Biochemist: The target is a DUF1330 domain-containing protein from Prochlorococcus: MRKILIPLLLALSLPTSVNASGFWLLITTVKKPVAFKEYVQEFKPWLKSVGGSLVMKDSEPQIVEGRGGELSVVISFPSKQAAIDAYNSPEYQELTKKRWASTKKTNLIIMGLNK

The starting nanobody, numbered sequentially, is: DVQLVESGGGLVQAGGSLRLSCAASGFTFSNYFMYWGRQAPGKGREWVSGINSDGSRTAYASSVKGRFTISRDNAKNTLYLQMNNLKPEDTALYYCVKSNYSATSRTQRGPIKFYWGQGTQVTVSS

Structure prediction before any mutation:
Amino acid sequence: MRKILIPLLLALSLPTSVNASGFWLLITTVKKPVAFKEYVQEFKPWLKSVGGSLVMKDSEPQIVEGRGGELSVVISFPSKQAAIDAYNSPEYQELTKKRWASTKKTNLIIMGLNK
Amino acid sequence: DVQLVESGGGLVQAGGSLRLSCAASGFTFSNYFMYWGRQAPGKGREWVSGINSDGSRTAYASSVKGRFTISRDNAKNTLYLQMNNLKPEDTALYYCVKSNYSATSRTQRGPIKFYWGQGTQVTVSS
């Protein structure tokens, strides 16, 4: 009884990506893998604290047309405004220095759901 | 051009309060995220707090959370920092900071750039 209730209540009460309406789309190339891993370790708990979730990550994407990168990532947020606020937050702007130093040719686009 | 003019600094005893103001001009204030930063003697610049364009969301460094409150008055083009329960380690030059990220622009290219004001000195004595 207790084991089932605790996981079920947490799953039902937590925001999930199915309710998301804002997104970061990130395409990048990792230059310094060890430094990038350190960024990811700091990024993940921060992302959870602002209501974000890592939805997709592919380190070997198929590039069919146009420019791609070695790493493609989709991160969800409760809204497009939440995605914008997270990017502009002082905490992320400090964190992203490590991403900038460890990656190249980065495209980061903030998207919402269809109007 | 962008002008950020801080005021309200001064000398205060530990446990005291100060309210900083930043008069902003040269841009549409209500379109931009605004921030407070600081630099203590012999240290690098650090972020203190941030606020989104309509003031609905705020963020704080862990060292000031619960003691400092950022706010903005978009009608007066003014950014504020209420600092309560001040400690000697809060002694620093405090800066009003603007990013070049606009909520209404789709042409942002490259990393966000930040524009820092001249600063106002806050000195907290024991």

Every structure and binding effect here is computed rather than measured.

Will aspartate in place of Tyr35 and serine in place of Asn52 let the binder engage the target more strongly?

Structural biologist: No, far less strongly, by prediction. In the starting design, the binder's Tyr35 hydrogen-bonds to the backbone of target Asn88 and rests on Pro90, while its Asn52 hydrogen-bonds to target Asp85. The shorter replacements may not reach these partners, but the candidate has no reliable placement to check.

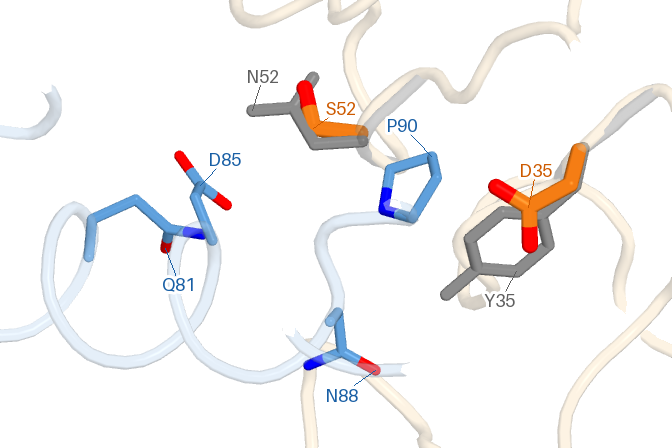
Aspartate in place of Tyr35 and serine in place of Asn52, laid onto the earlier pose near target Asp85, Asn88 and Pro90, with old side chains gray, new ones orange and target residues blue. Only one of the repeated predictions is pictured each time, with dashes for its possible hydrogen bonds; the text counts only contacts that most of the models share.

Biochemist: How do tyrosine in place of Gly50 and histidine in place of Ser99 alter the interaction?

Structural biologist: The predicted interaction is greatly diminished. The binder's Gly50 only grazes target Pro90, and its Ser99 just brushes target Asn88. Either new ring could crowd the interface, but with no trustworthy pose, the cause is unclear.

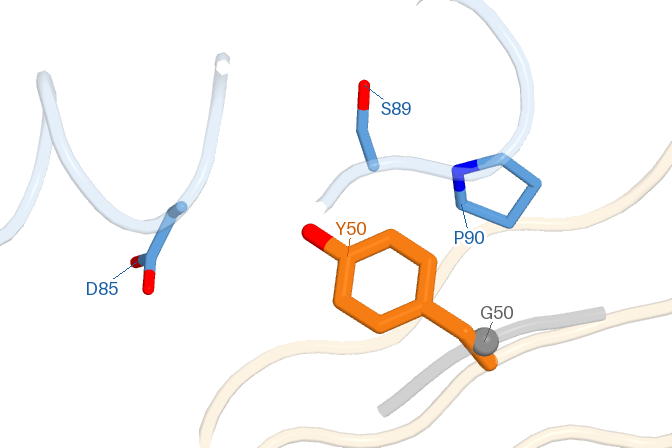
Tyrosine in place of Gly50, near target Asp85, Ser89 and Pro90.

Biochemist: Would a candidate with alanine in place of Tyr35 and proline in place of Ala59 bind weaker than the working design, or stronger?

Structural biologist: Much weaker, the prediction says, and its position is uncertain. Both original residues lie against target Pro90. Alanine lacks the ring and hydroxyl of Tyr35, and proline may strain the binder's backbone.

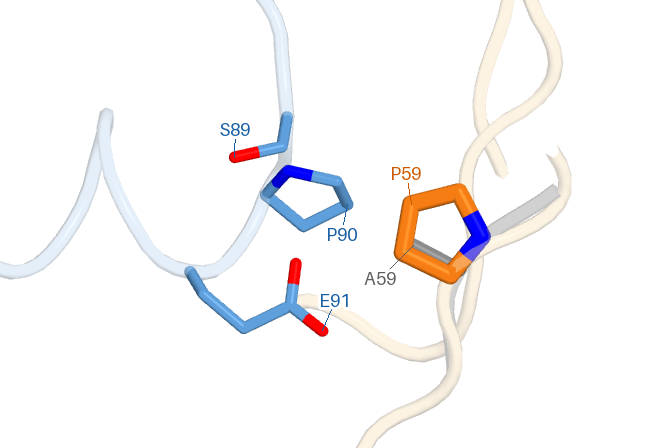
Proline in place of Ala59, laid onto the earlier pose near target Ser89, Pro90 and Glu91.

Biochemist: Will tyrosine in place of Phe33 and methionine in place of Arg57 give stronger engagement?

Structural biologist: Yes, stronger in the model. The binder's Phe33 lies against target Ile84, Asp85 and Asn88. Tyrosine keeps that packing and adds hydrogen bonds to Gln81 and Asp85, including the backbone of Asp85. Methionine gives up arginine's salt bridge to Asp85 but still touches it. The added hydroxyl plausibly suits this polar patch, though the two effects cannot be separated. Both changes enter the working design.

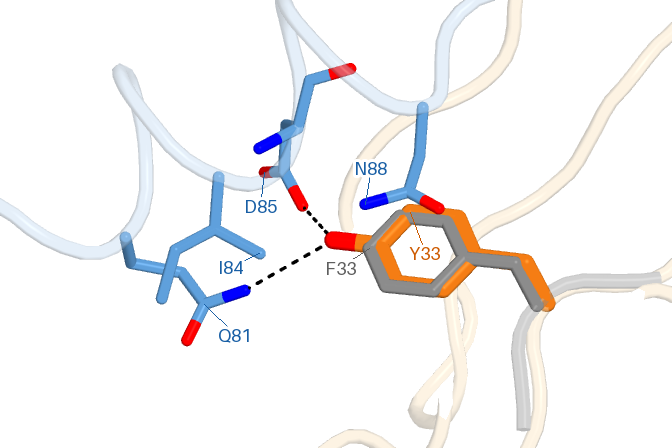
Tyrosine in place of Phe33, near target Gln81, Ile84, Asp85 and Asn88.

Biochemist: What do phenylalanine in place of Tyr101 and alanine in place of Pro111 do to the interaction?

Structural biologist: They diminish it sharply in the prediction, leaving no dependable pose. In the binder's CDR3 loop, Tyr101 covers target Ile84 and Asn88, and Pro111 meets target Trp100. Losing proline could cost both that contact and loop stiffness. The earlier contacts show no particular job for the tyrosine's hydroxyl.

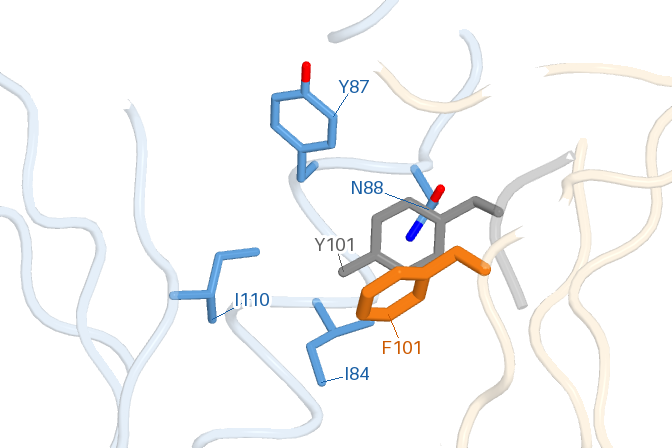
Phenylalanine in place of Tyr101, near target Ile84, Tyr87, Asn88 and Ile110.

Biochemist: With aspartate in place of Met57 and serine in place of Ile112, would binding be weaker or stronger?

Structural biologist: Far weaker is the expectation, with no convincing fit. The binder's Met57 touches target Asp85, so aspartate could bring like charges together. Its Ile112 nestles against target Tyr87, Asn88 and Gln93, a surface that serine is probably too small to cover.

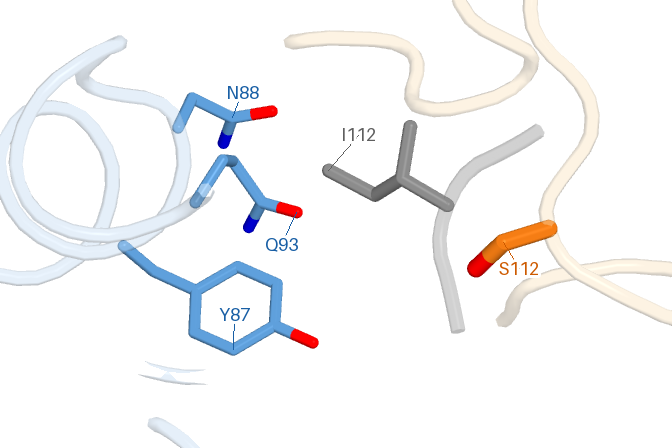
Serine in place of Ile112, laid onto the earlier pose near target Tyr87, Asn88 and Gln93.

Biochemist: Will asparagine in place of Tyr35 and threonine in place of Phe114 let the binder hold on more strongly?

Structural biologist: No, the computed hold is much weaker, and the placement is unresolved. Asparagine can donate a hydrogen bond but may fall short of the target's Asn88 backbone. Threonine removes the broad ring that the binder sets against target Gln93.

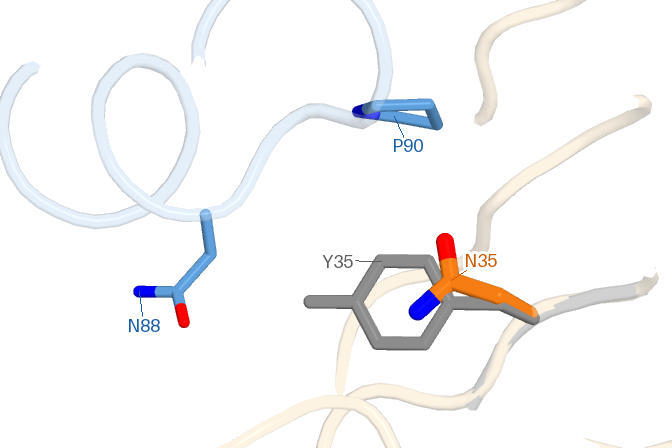
Asparagine in place of Tyr35, laid onto the earlier pose near target Asn88 and Pro90.

Biochemist: How is the interaction altered by tyrosine in place of Ala59 and lysine in place of Ile112?

Structural biologist: It is predicted to be heavily diminished. Tyrosine adds bulk where the binder's small Ala59 meets target Pro90, and lysine brings a charge where a hydrophobic side chain meets target Tyr87. Either could be disruptive, but no credible complex emerges to show which.

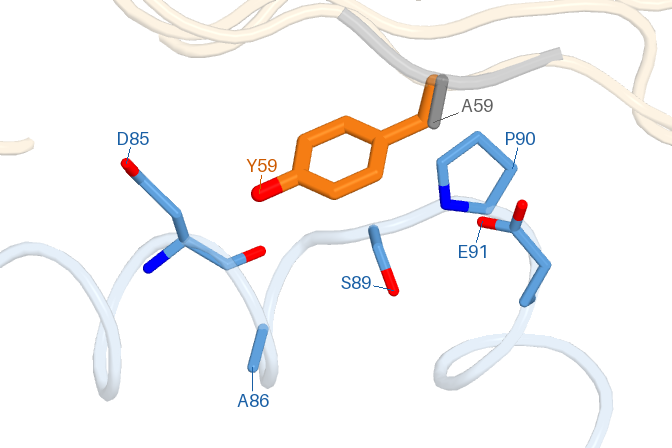
Tyrosine in place of Ala59, near target Asp85, Ala86, Ser89, Pro90 and Glu91.

Biochemist: Would leucine in place of Tyr35 and tyrosine in place of Phe114 make a weaker binder or a stronger one?

Structural biologist: Much weaker, as modelled, with no settled orientation. Leucine might still touch target Pro90, but its side chain cannot hydrogen-bond to the Asn88 backbone. Adding a hydroxyl beside target Gln93 looks milder, though it is not tested alone.

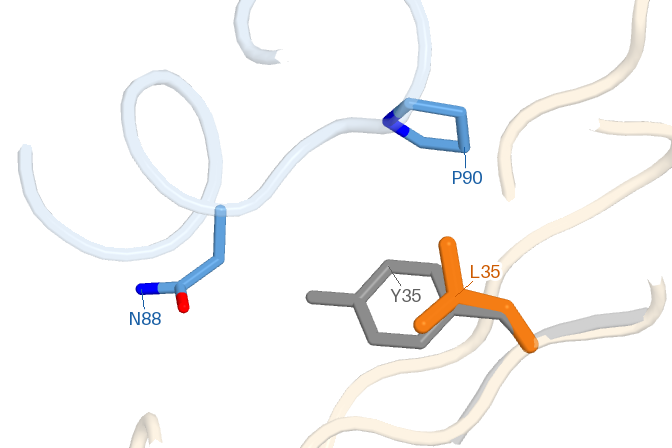
Leucine in place of Tyr35, laid onto the earlier pose near target Asn88 and Pro90.

Biochemist: Will isoleucine in place of Tyr33 and phenylalanine in place of Tyr35 strengthen engagement?

Structural biologist: No, predicted engagement falls steeply, and the pose is unreliable. Both changes remove hydroxyls, which in the working design bond to target Gln81, Asp85 and Asn88. Keeping a ring at binder position 35 is not enough in this pairing.

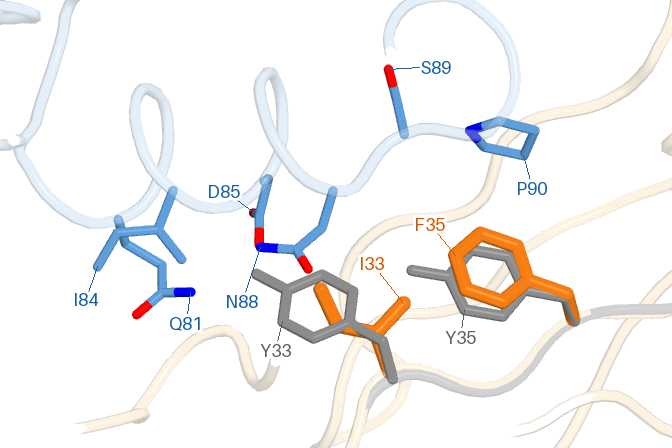
Isoleucine in place of Tyr33 and phenylalanine in place of Tyr35, laid onto the earlier pose near target Gln81, Ile84, Asp85, Asn88, Ser89 and Pro90.

Biochemist: What happens to the interaction with valine in place of Tyr33 and phenylalanine in place of Tyr101?

Structural biologist: The computed interaction is greatly diminished, with no clear binding position. Both binder tyrosines lie against target Ile84 and Asn88. Valine probably gives up much of that packing, along with the hydrogen bonds to Gln81 and Asp85. The phenylalanine again has a companion change, so its own effect is unknown.

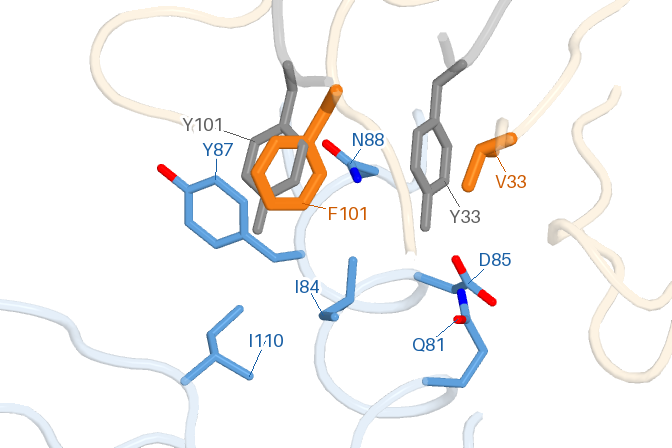
Valine in place of Tyr33 and phenylalanine in place of Tyr101, near target Gln81, Ile84, Asp85, Tyr87, Asn88 and Ile110.

Biochemist: Would a candidate with tyrosine in place of Gly50 and arginine in place of Asn52 bind weaker or stronger?

Structural biologist: Stronger, the prediction says. Where glycine hardly reaches the target, Tyr50 spreads over target Asn88, Ser89 and Pro90 and hydrogen-bonds to the Asp85 backbone. Arg52 trades asparagine's hydrogen bond to Asp85 for a salt bridge and also touches target Gln81. The binder's Ala59 loses its contact with Pro90. Filling a gap and pairing charges may both help, and both changes join the working design.

The same tyrosine fares badly alongside histidine in place of Ser99. That casts suspicion on the histidine, although binder positions 33, 52 and 57 also differ between those candidates.

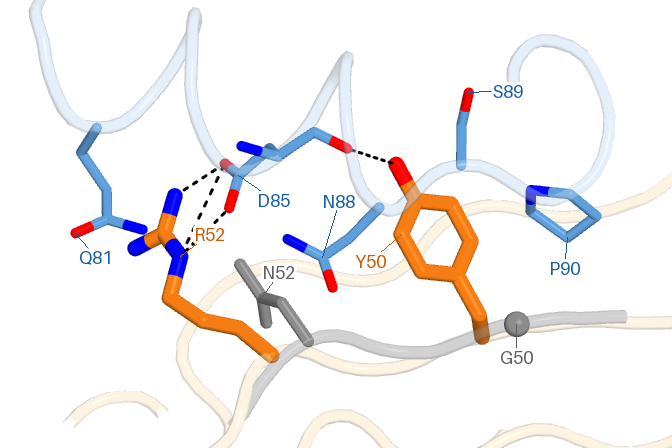
Tyrosine in place of Gly50 and arginine in place of Asn52, near target Gln81, Asp85, Asn88, Ser89 and Pro90.

Biochemist: Will histidine in place of Tyr35 and leucine in place of Tyr50 let the binder engage more strongly?

Structural biologist: No, far less strongly in the model. Histidine only skims target Asn88, losing the backbone hydrogen bond and the Pro90 contact. Leucine keeps Pro90 but loses the packing on Asn88 and Ser89 and the bond to the Asp85 backbone. The binder's unchanged Tyr33 also loses its bond to that backbone, suggesting that these tyrosines support one another.

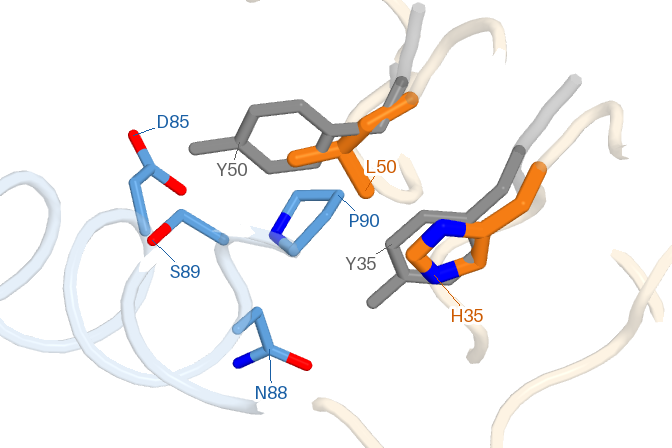
Leucine in place of Tyr50 and histidine in place of Tyr35, near target Asp85, Asn88, Ser89 and Pro90.

Biochemist: How do serine in place of Tyr35 and arginine in place of Met57 affect the interaction?

Structural biologist: They are predicted to diminish it severely, and no firm pose is found. Serine has a hydroxyl but probably lacks the reach to the target's Asn88 backbone. Arginine at binder position 57 pairs with target Asp85 in the starting design, but here it might compete with the binder's Arg52.

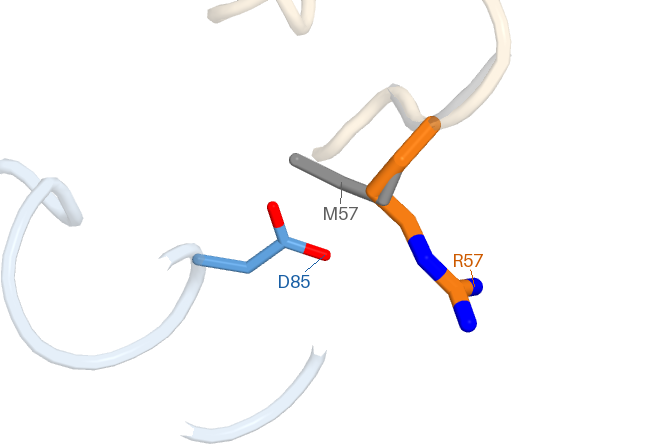
Arginine in place of Met57, laid onto the earlier pose near target Asp85.

Biochemist: Would glutamine in place of Arg52 and glutamine in place of Tyr101 make binding weaker or stronger?

Structural biologist: Much weaker, by prediction. The binder's Gln52 still touches target Gln81 but, being neutral, loses the salt bridge to Asp85. Tyr101 now lies against target Ile84, Tyr87 and Asn88, whereas Gln101 makes only glancing contact with Asn88. Lost charge pairing and lost packing could both contribute.

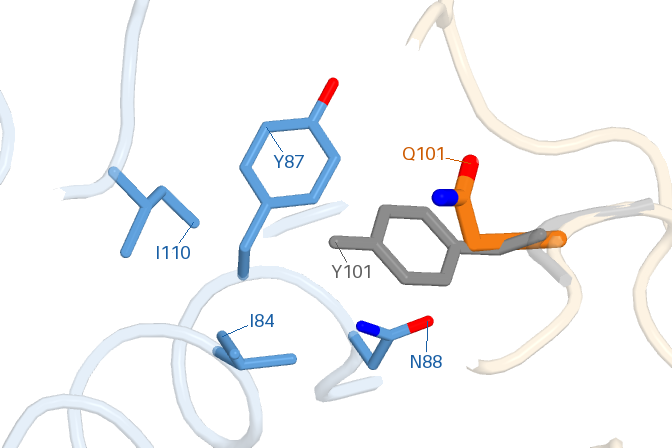
Glutamine in place of Tyr101, near target Ile84, Tyr87, Asn88 and Ile110.

Biochemist: Which design comes out best overall?

Structural biologist: The one carrying Tyr33, Tyr50, Arg52 and Met57. It is predicted to bind far better than the start, with moderate confidence in its interface: DVQLVESGGGLVQAGGSLRLSCAASGFTFSNYYMYWGRQAPGKGREWVSYIRSDGSMTAYASSVKGRFTISRDNAKNTLYLQMNNLKPEDTALYYCVKSNYSATSRTQRGPIKFYWGQGTQVTVSS

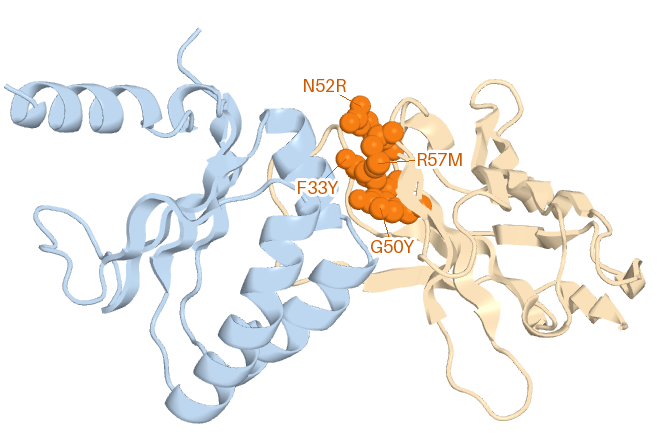
The whole final complex, with the target pale blue, the binder pale orange and the side chains that differ from the start as orange spheres.

Biochemist: What does this target want from a binder?

Structural biologist: The predictions favor aromatic packing combined with hydrogen bonding along the target's mostly helical stretch from Gln81 to Pro90. Tyrosines at binder positions 33, 35 and 50 supply both, reaching Gln81, Asp85 and the backbones of Asp85 and Asn88. They also favor arginine at binder position 52 opposite the acidic Asp85, with neutral methionine at 57.

Around that core, they favor keeping the binder's Trp47 against target Pro90, Tyr101 against Ile84, Tyr87 and Asn88, Pro111 against Trp100, and Ile112 and Phe114 against Gln93, to which the Ile112 backbone also hydrogen-bonds.

They disfavor shrinking the contact rings, putting an acid beside target Asp85, or making binder position 112 polar. Above all, every candidate that replaces the binder's Tyr35 is predicted to bind far worse. Because the changes all come in pairs, these preferences are inferences, with no single change isolated.